Swapping side chains in a nanobody against a DUF2500 family protein

The target is a DUF2500 family protein from Bacillota, possibly a single domain of it. The site lies mostly on beta strands and mixes nonpolar, polar and charged side chains.

Target sequence: MKKEEAIIRVEATLVNKQTANYNAVEGLEDPMEMYELDFEANGKIVSFEVSIFEYQVVEVGMKGLLVYKGVDLISFGNWIKDFKMK

Starting nanobody: QVQLVESGGGLVQAGGSLRLSCAASGRITSFRIMGWYRQAPGKQRELVAAILSNGWASYGDFVKGRFTISRGNAKNTVYLQMNSLSVEDTAVYYCAAVALDVGIVSIANPEDYGYWGQGTQVTVSS

This is the structural model for those sequences.
Amino acid sequence: MKKEEAIIRVEATLVNKQTANYNAVEGLEDPMEMYELDFEANGKIVSFEVSIFEYQVVEVGMKGLLVYKGVDLISFGNWIKDFKMK
Amino acid sequence: QVQLVESGGGLVQAGGSLRLSCAASGRITSFRIMGWYRQAPGKQRELVAAILSNGWASYGDFVKGRFTISRGNAKNTVYLQMNSLSVEDTAVYYCAAVALDVGIVSIANPEDYGYWGQGTQVTVSS
């Protein structure tokens, strides 16, 4: 049995944020702009694709409690809050 | 299709300096992490330095203060400035990278890096 998924709570620093565009087949799809946050905690980079709203409320250098489950960001400090995201 | 190409290795006298370069070729648009690992004879590969797209960097404990990783002006290019070299720094130095993915990457775990160069030999003579 693999370990059960757990909610992880760790003090982290936002060390990078970036946008990425994944162009699909040219001319037939709008580019999808992806918003990515990279956190450092305990020698690891923990990365999430987030909404533009989440992306816009944080800046590199912010430190706080990072709460996540697997690849899902739940909250970060007082800037990204648990709004029933799973 | 994506290749990481190192350059700048060679023979250098103890106390000296060396600058390694790594550039990516191919169709990948960016890496989340680029960095340097080294492997000395009889030892496992170990993290030297890693850098994110915005310049944030992390170093292996043994090299802190002597080496500096930096990004070049060209996309997907990184440098490693190595100062105060000693014989214990003799190793093959590998450029390594992590593509854009969501999830957790342990900076010091080579198995988390999906892209590797062929390595460049650094030899420090006493």

All structures and binding outcomes here come from computer prediction, not measurement. Residues are numbered sequentially along each chain, without an antibody numbering scheme.

The nanobody starts with all three binding loops on the target. CDR1 meets acidic side chains, CDR2 lies around the target's Val15 and Asn16, and CDR3 pairs backbone to backbone with the target's Gly43, Ile45 and Ser47. Each candidate makes one swap in the running best, initially this starting design.

What happens with aspartate in place of Ile104 in CDR3? The candidate is predicted to bind much more tightly and becomes the running best. Isoleucine rests against the target's Lys44, Val46 and Tyr68, whereas aspartate only grazes Lys44, Ile45 and Val46. The binder's Val102 also loses its contact with the target's Phe48. Reduced packing does not explain the gain, though a negative charge near Lys44 may help.

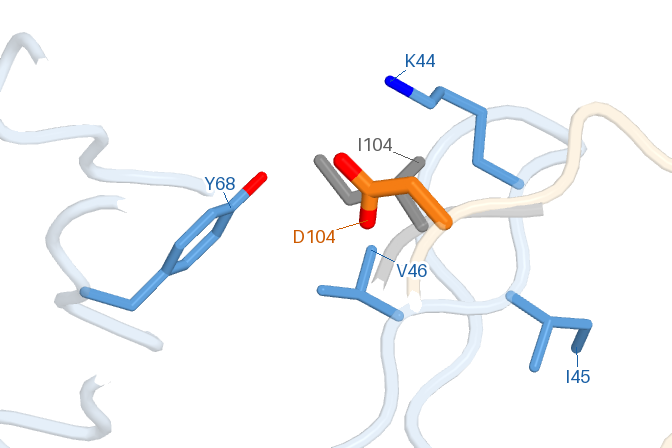
Aspartate (orange) replaces Ile104 (gray) beside the target's Lys44, Val46 and Tyr68 (blue). Dashes in these pictures mark polar contacts in a single prediction; the discussion ignores those that don't recur across predictions.

With Asp104 carried forward, how does isoleucine fare in place of Leu52 in CDR2? It scores far below the running best. Leucine lies against the target's Val15, but the variant has no reliable predicted placement. The two side chains are equally large and both nonpolar, so the difference probably lies in where they branch.

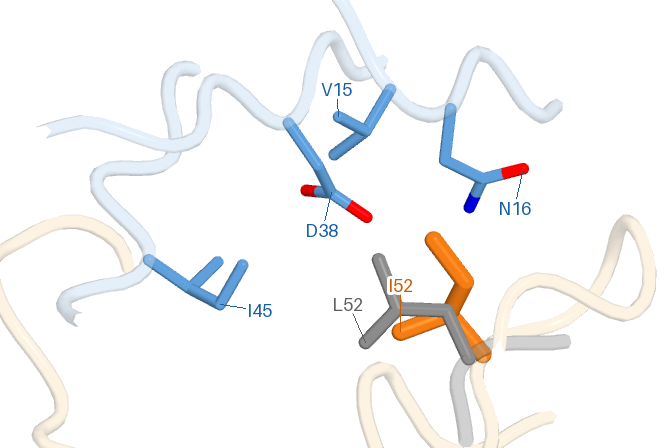
Isoleucine replaces Leu52 near the target's Val15 and Asn16.

What about aspartate in place of Asn54, also in CDR2? This is predicted to diminish binding sharply. Asparagine hydrogen-bonds to the target's Val15 backbone and to Asn16, while the aspartate complex is uncertain. Aspartate has a similar shape but lacks the amide's hydrogen-bond donor, which may be needed here.

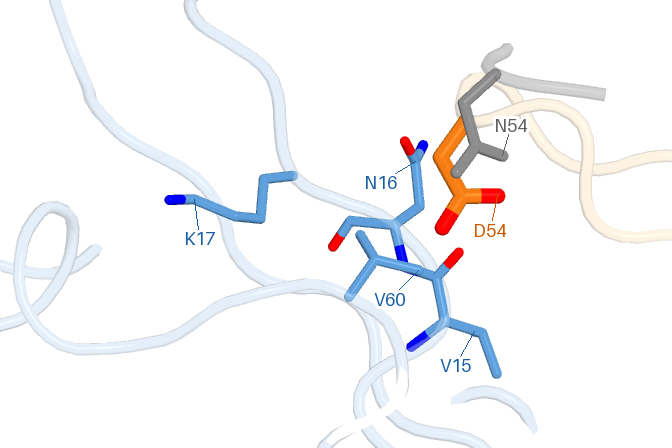
Aspartate replaces Asn54, overlaid on the earlier pose near the target's Val15 and Asn16.

How does serine do in place of Leu52? It is far inferior by the score. No dependable pose emerges, but a small polar side chain plausibly cannot cover the target's Val15 as leucine does.

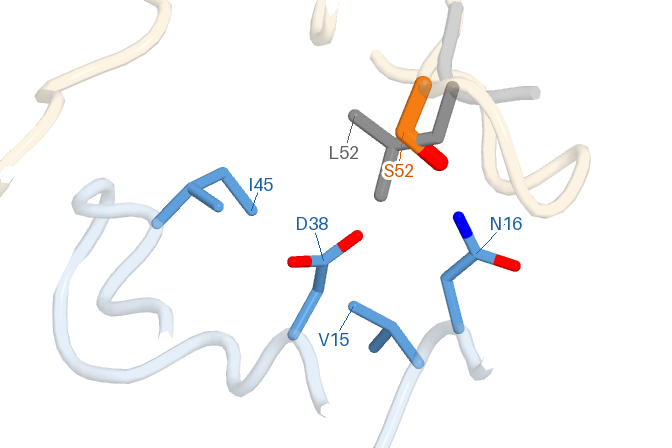
Serine replaces Leu52, overlaid on the earlier pose near the target's Val15 and Asn16.

What follows from histidine in place of Arg32 in CDR1? The swap is predicted to be strongly deleterious. Arginine forms salt bridges with the target's Glu36 and Asp38 and a hydrogen bond with Ser47. The variant's contacts are unresolved, but histidine is shorter and mostly uncharged, so it is unlikely to hold both acids.

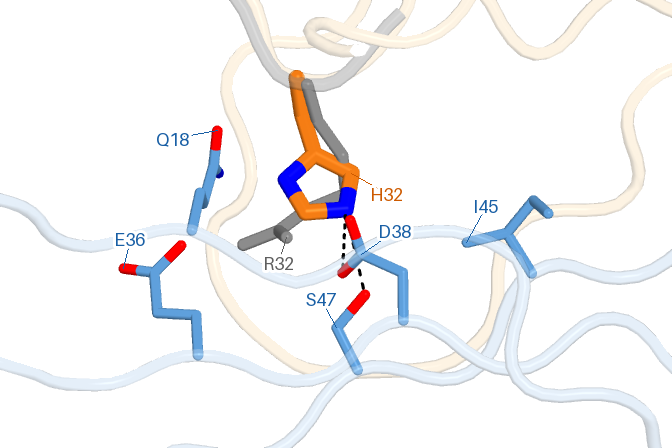
Histidine replaces Arg32 near the target's Glu36, Asp38 and Ser47.

And asparagine in place of Ser106 in CDR3? This candidate is predicted to bind much more weakly. Serine only brushes the target's Gly43 and Lys44, yet the variant cannot be placed with confidence. Such light contacts do not explain the result.

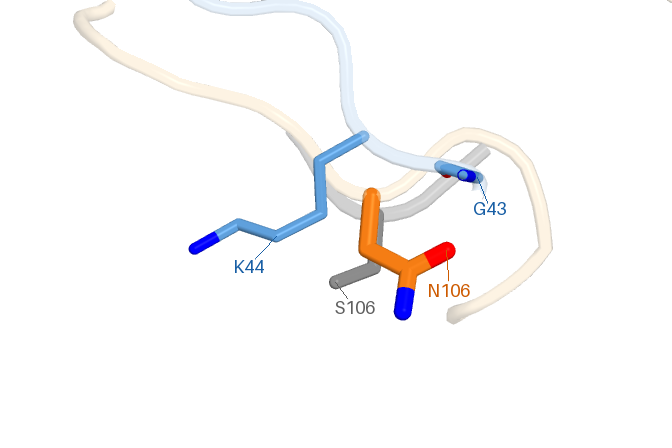
Asparagine replaces Ser106, overlaid on the earlier pose near the target's Gly43 and Lys44.

Where does aspartate in place of Ser53 in CDR2 leave the design? It scores far below the running best. Serine hydrogen-bonds to the target's Asn16 and Gln18, and no trustworthy arrangement appears with aspartate. A small hydroxyl that can both donate and accept hydrogen bonds may suit these amides better than a carboxylate.

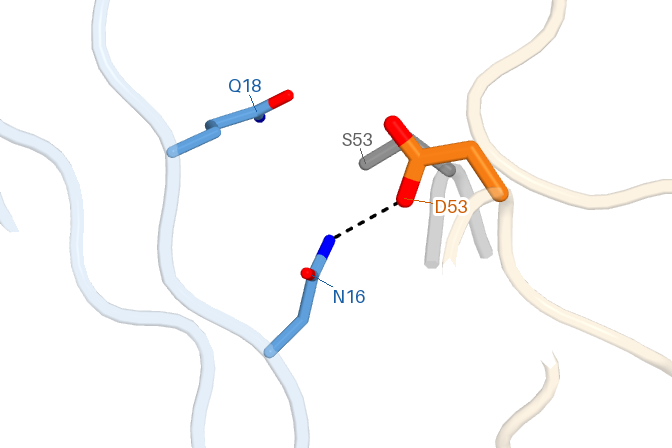
Aspartate replaces Ser53 near the target's Asn16 and Gln18.

What does tryptophan do in place of Ile33 in CDR1? It is predicted to diminish binding greatly. Isoleucine makes a nonpolar contact with the target's Ile45. The much larger ring may not fit there, although the variant's structure is too uncertain to show it.

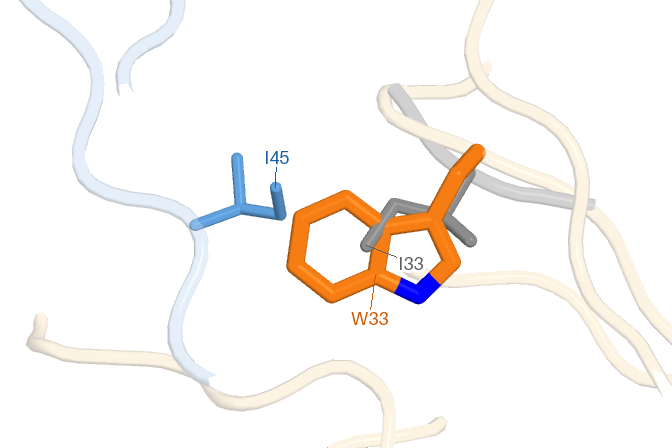
Tryptophan replaces Ile33, overlaid on the earlier pose near the target's Ile45.

How does phenylalanine compare in place of Leu52? By the score, it is far inferior. Leucine's contact with the target's Val15 gives way to an uncertain pose. Phenylalanine is also nonpolar, which again suggests that shape matters here.

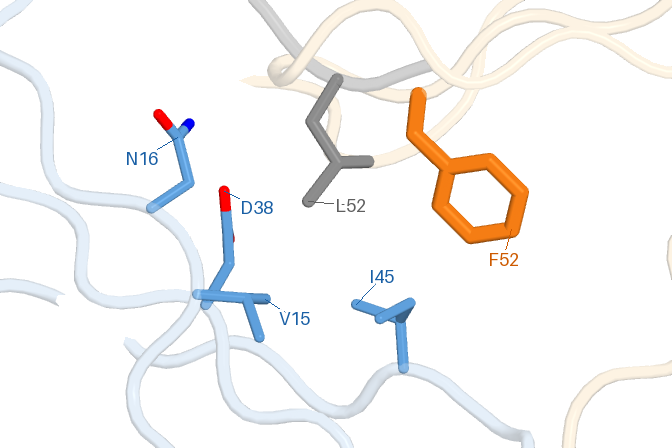
Phenylalanine replaces Leu52 near the target's Val15 and Ile45.

What comes of tyrosine in place of Trp56 in CDR2? The nanobody is predicted to bind far more weakly. Tryptophan spreads across the target's Val15, Glu40 and Ile45. Tyrosine yields no clear binding mode, perhaps because a single ring cannot span that patch.

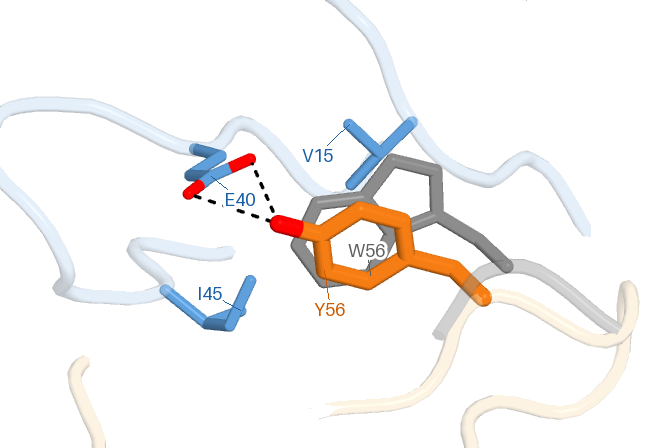
Tyrosine replaces Trp56 near the target's Val15, Glu40 and Ile45.

What is the effect of leucine in place of Val105 in CDR3? It is predicted to be highly deleterious. Valine shares a backbone hydrogen bond with the target's Ile45, while the variant's placement is doubtful. Leucine has the same backbone groups, so valine may contribute through its compact size or its preference for a strand conformation.

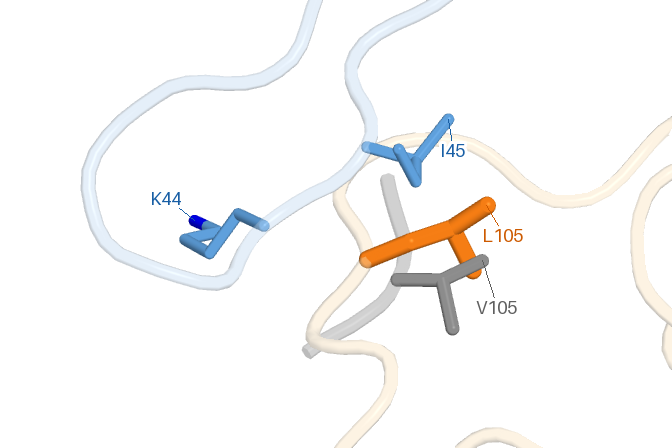
Leucine replaces Val105, overlaid on the earlier pose near the target's Lys44 and Ile45.

What about tyrosine in place of Leu100 in CDR3? The candidate scores far below the running best. Leucine hardly reaches the target's Gln18 and Glu36, whereas tyrosine presses against Glu36 and hydrogen-bonds to it. However, the binder's Arg32 loses its salt bridges to both Glu36 and Asp38. The new contact seems to displace more valuable ones.

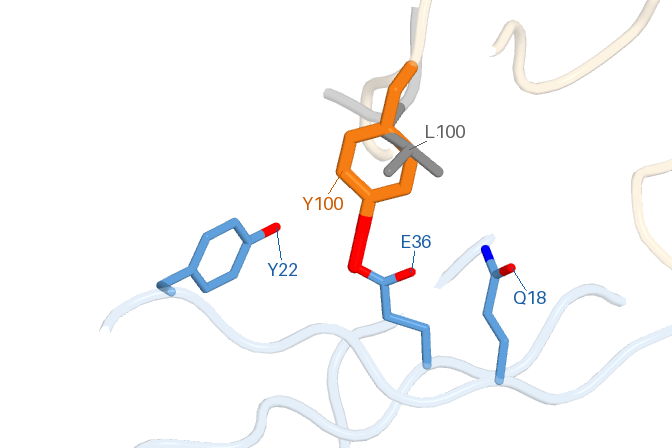
Tyrosine replaces Leu100 near the target's Gln18, Tyr22 and Glu36.

How does the design respond to tryptophan in place of Leu52? It is predicted to bind much more weakly. No convincing complex emerges, and the double ring may crowd the space leucine fills beside the target's Val15. Smaller, larger and differently branched replacements all lose, suggesting a close fit.

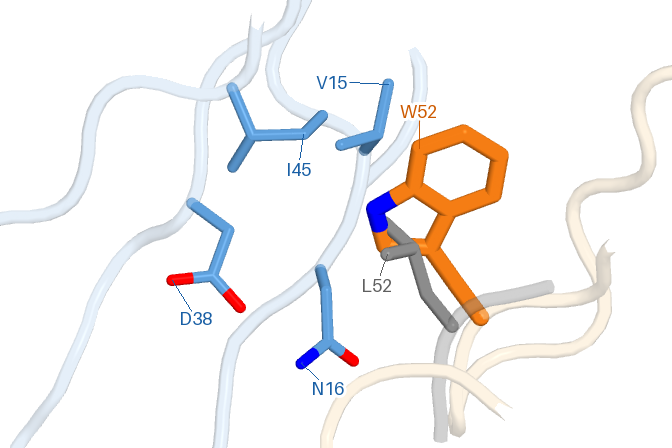
Tryptophan replaces Leu52 near the target's Val15, Asp38 and Ile45.

And tryptophan in place of Val105? This swap is predicted to diminish binding steeply. Valine's backbone bond to the target's Ile45 cannot be confirmed in the poorly defined variant. As with leucine, a larger side chain without valine's branch next to the backbone may disturb the strand pairing.

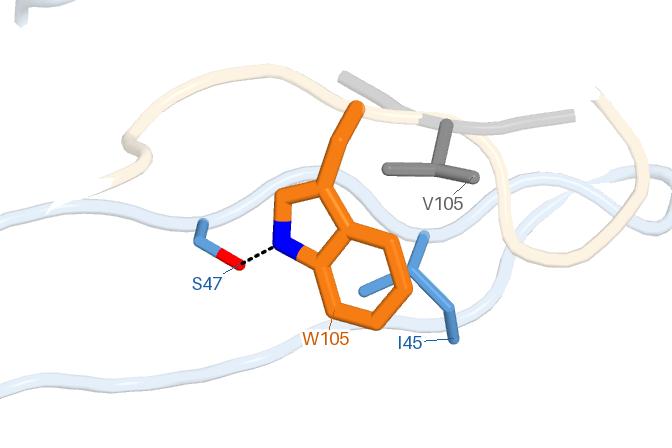
Tryptophan replaces Val105 near the target's Ile45 and Ser47.

What happens with tryptophan in place of Asn54? The candidate is far inferior by the score. Asparagine's hydrogen bonds to the target's Val15 and Asn16 give way to an unreliable pose. Taken with the aspartate result, this suggests that the position needs a small, neutral amide.

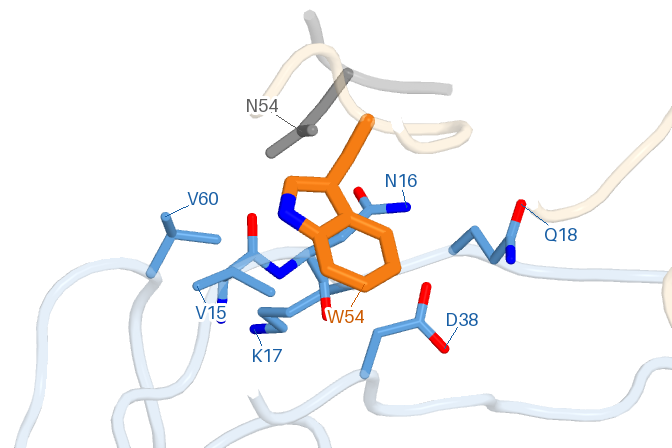
Tryptophan replaces Asn54, overlaid on the earlier pose near the target's Val15 and Asn16.

How does tyrosine fare in place of Asp104? It is predicted to be severely deleterious. Aspartate sits lightly by the target's Lys44, Ile45 and Val46, while tyrosine's position is unclear. Both tyrosine and isoleucine trail aspartate, so small size, negative charge or both may be favored.

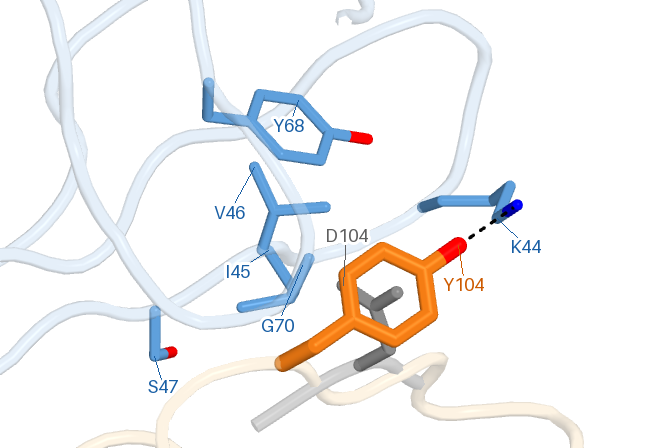
Tyrosine replaces Asp104 near the target's Lys44, Val46 and Tyr68.

What does arginine do in place of Gly103 in CDR3? It is predicted to boost binding, and this candidate becomes the running best. Glycine offers only a backbone hydrogen bond to the target's Ser47. Arginine keeps that bond, rests against Ser47 and adds a salt bridge to the target's Glu36. Unlike tyrosine at position 100, it engages Glu36 while the binder's Arg32 keeps its salt bridges, which probably accounts for the gain.

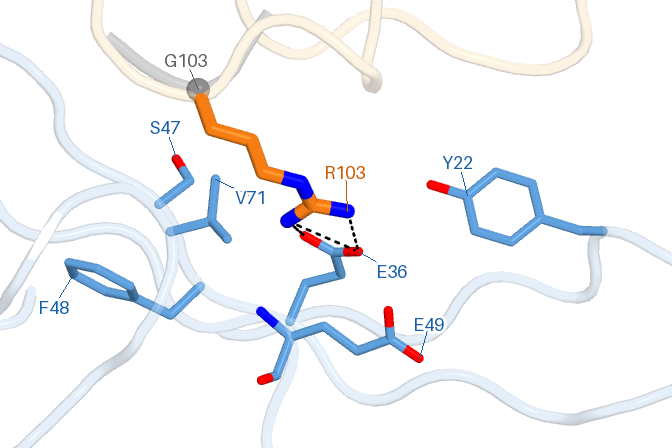
Arginine replaces Gly103 near the target's Glu36, Ser47 and Glu49.

The best design overall carries Arg103 and Asp104 and scores far above the start. In its confidently predicted interface, Asp104 forms a salt bridge with the target's Lys44 and contacts Val46, supporting the idea that its charge helps.

Final nanobody: QVQLVESGGGLVQAGGSLRLSCAASGRITSFRIMGWYRQAPGKQRELVAAILSNGWASYGDFVKGRFTISRGNAKNTVYLQMNSLSVEDTAVYYCAAVALDVRDVSIANPEDYGYWGQGTQVTVSS

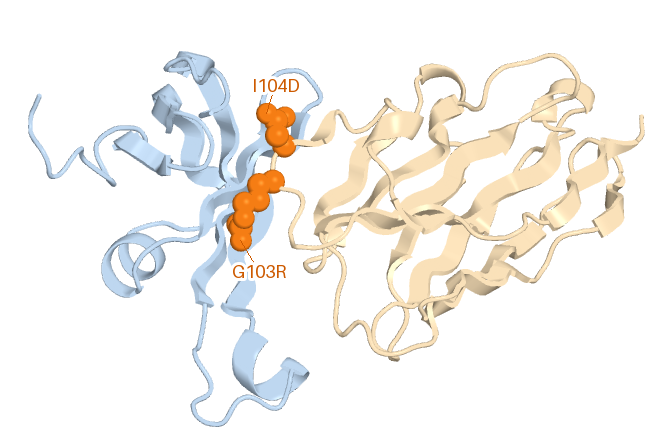
The final complex shows the target in pale blue and the nanobody in pale orange, with its Arg103 and Asp104 side chains as orange spheres.

The predictions favor a binder that matches this target's charges: arginine at 32 facing the target's Glu36 and Asp38, another at 103 facing Glu36, and aspartate at 104 beside Lys44. They also favor a CDR3 whose backbone at 103, 105 and 107 pairs with the target's Ser47, Ile45 and Gly43, with compact valine at 105 and serine at 106.

Over the target's nonpolar Val15 and Ile45, the preferred binder residues are Ile33, Leu52 and the broad ring of Trp56, with small, neutral Ser53 and Asn54 supplying hydrogen bonds nearby. The predictions argue against reshaping position 52, adding bulk at 33, 54, 104 or 105, placing acids at 53 or 54, and gaining a contact at the expense of Arg32's salt bridges.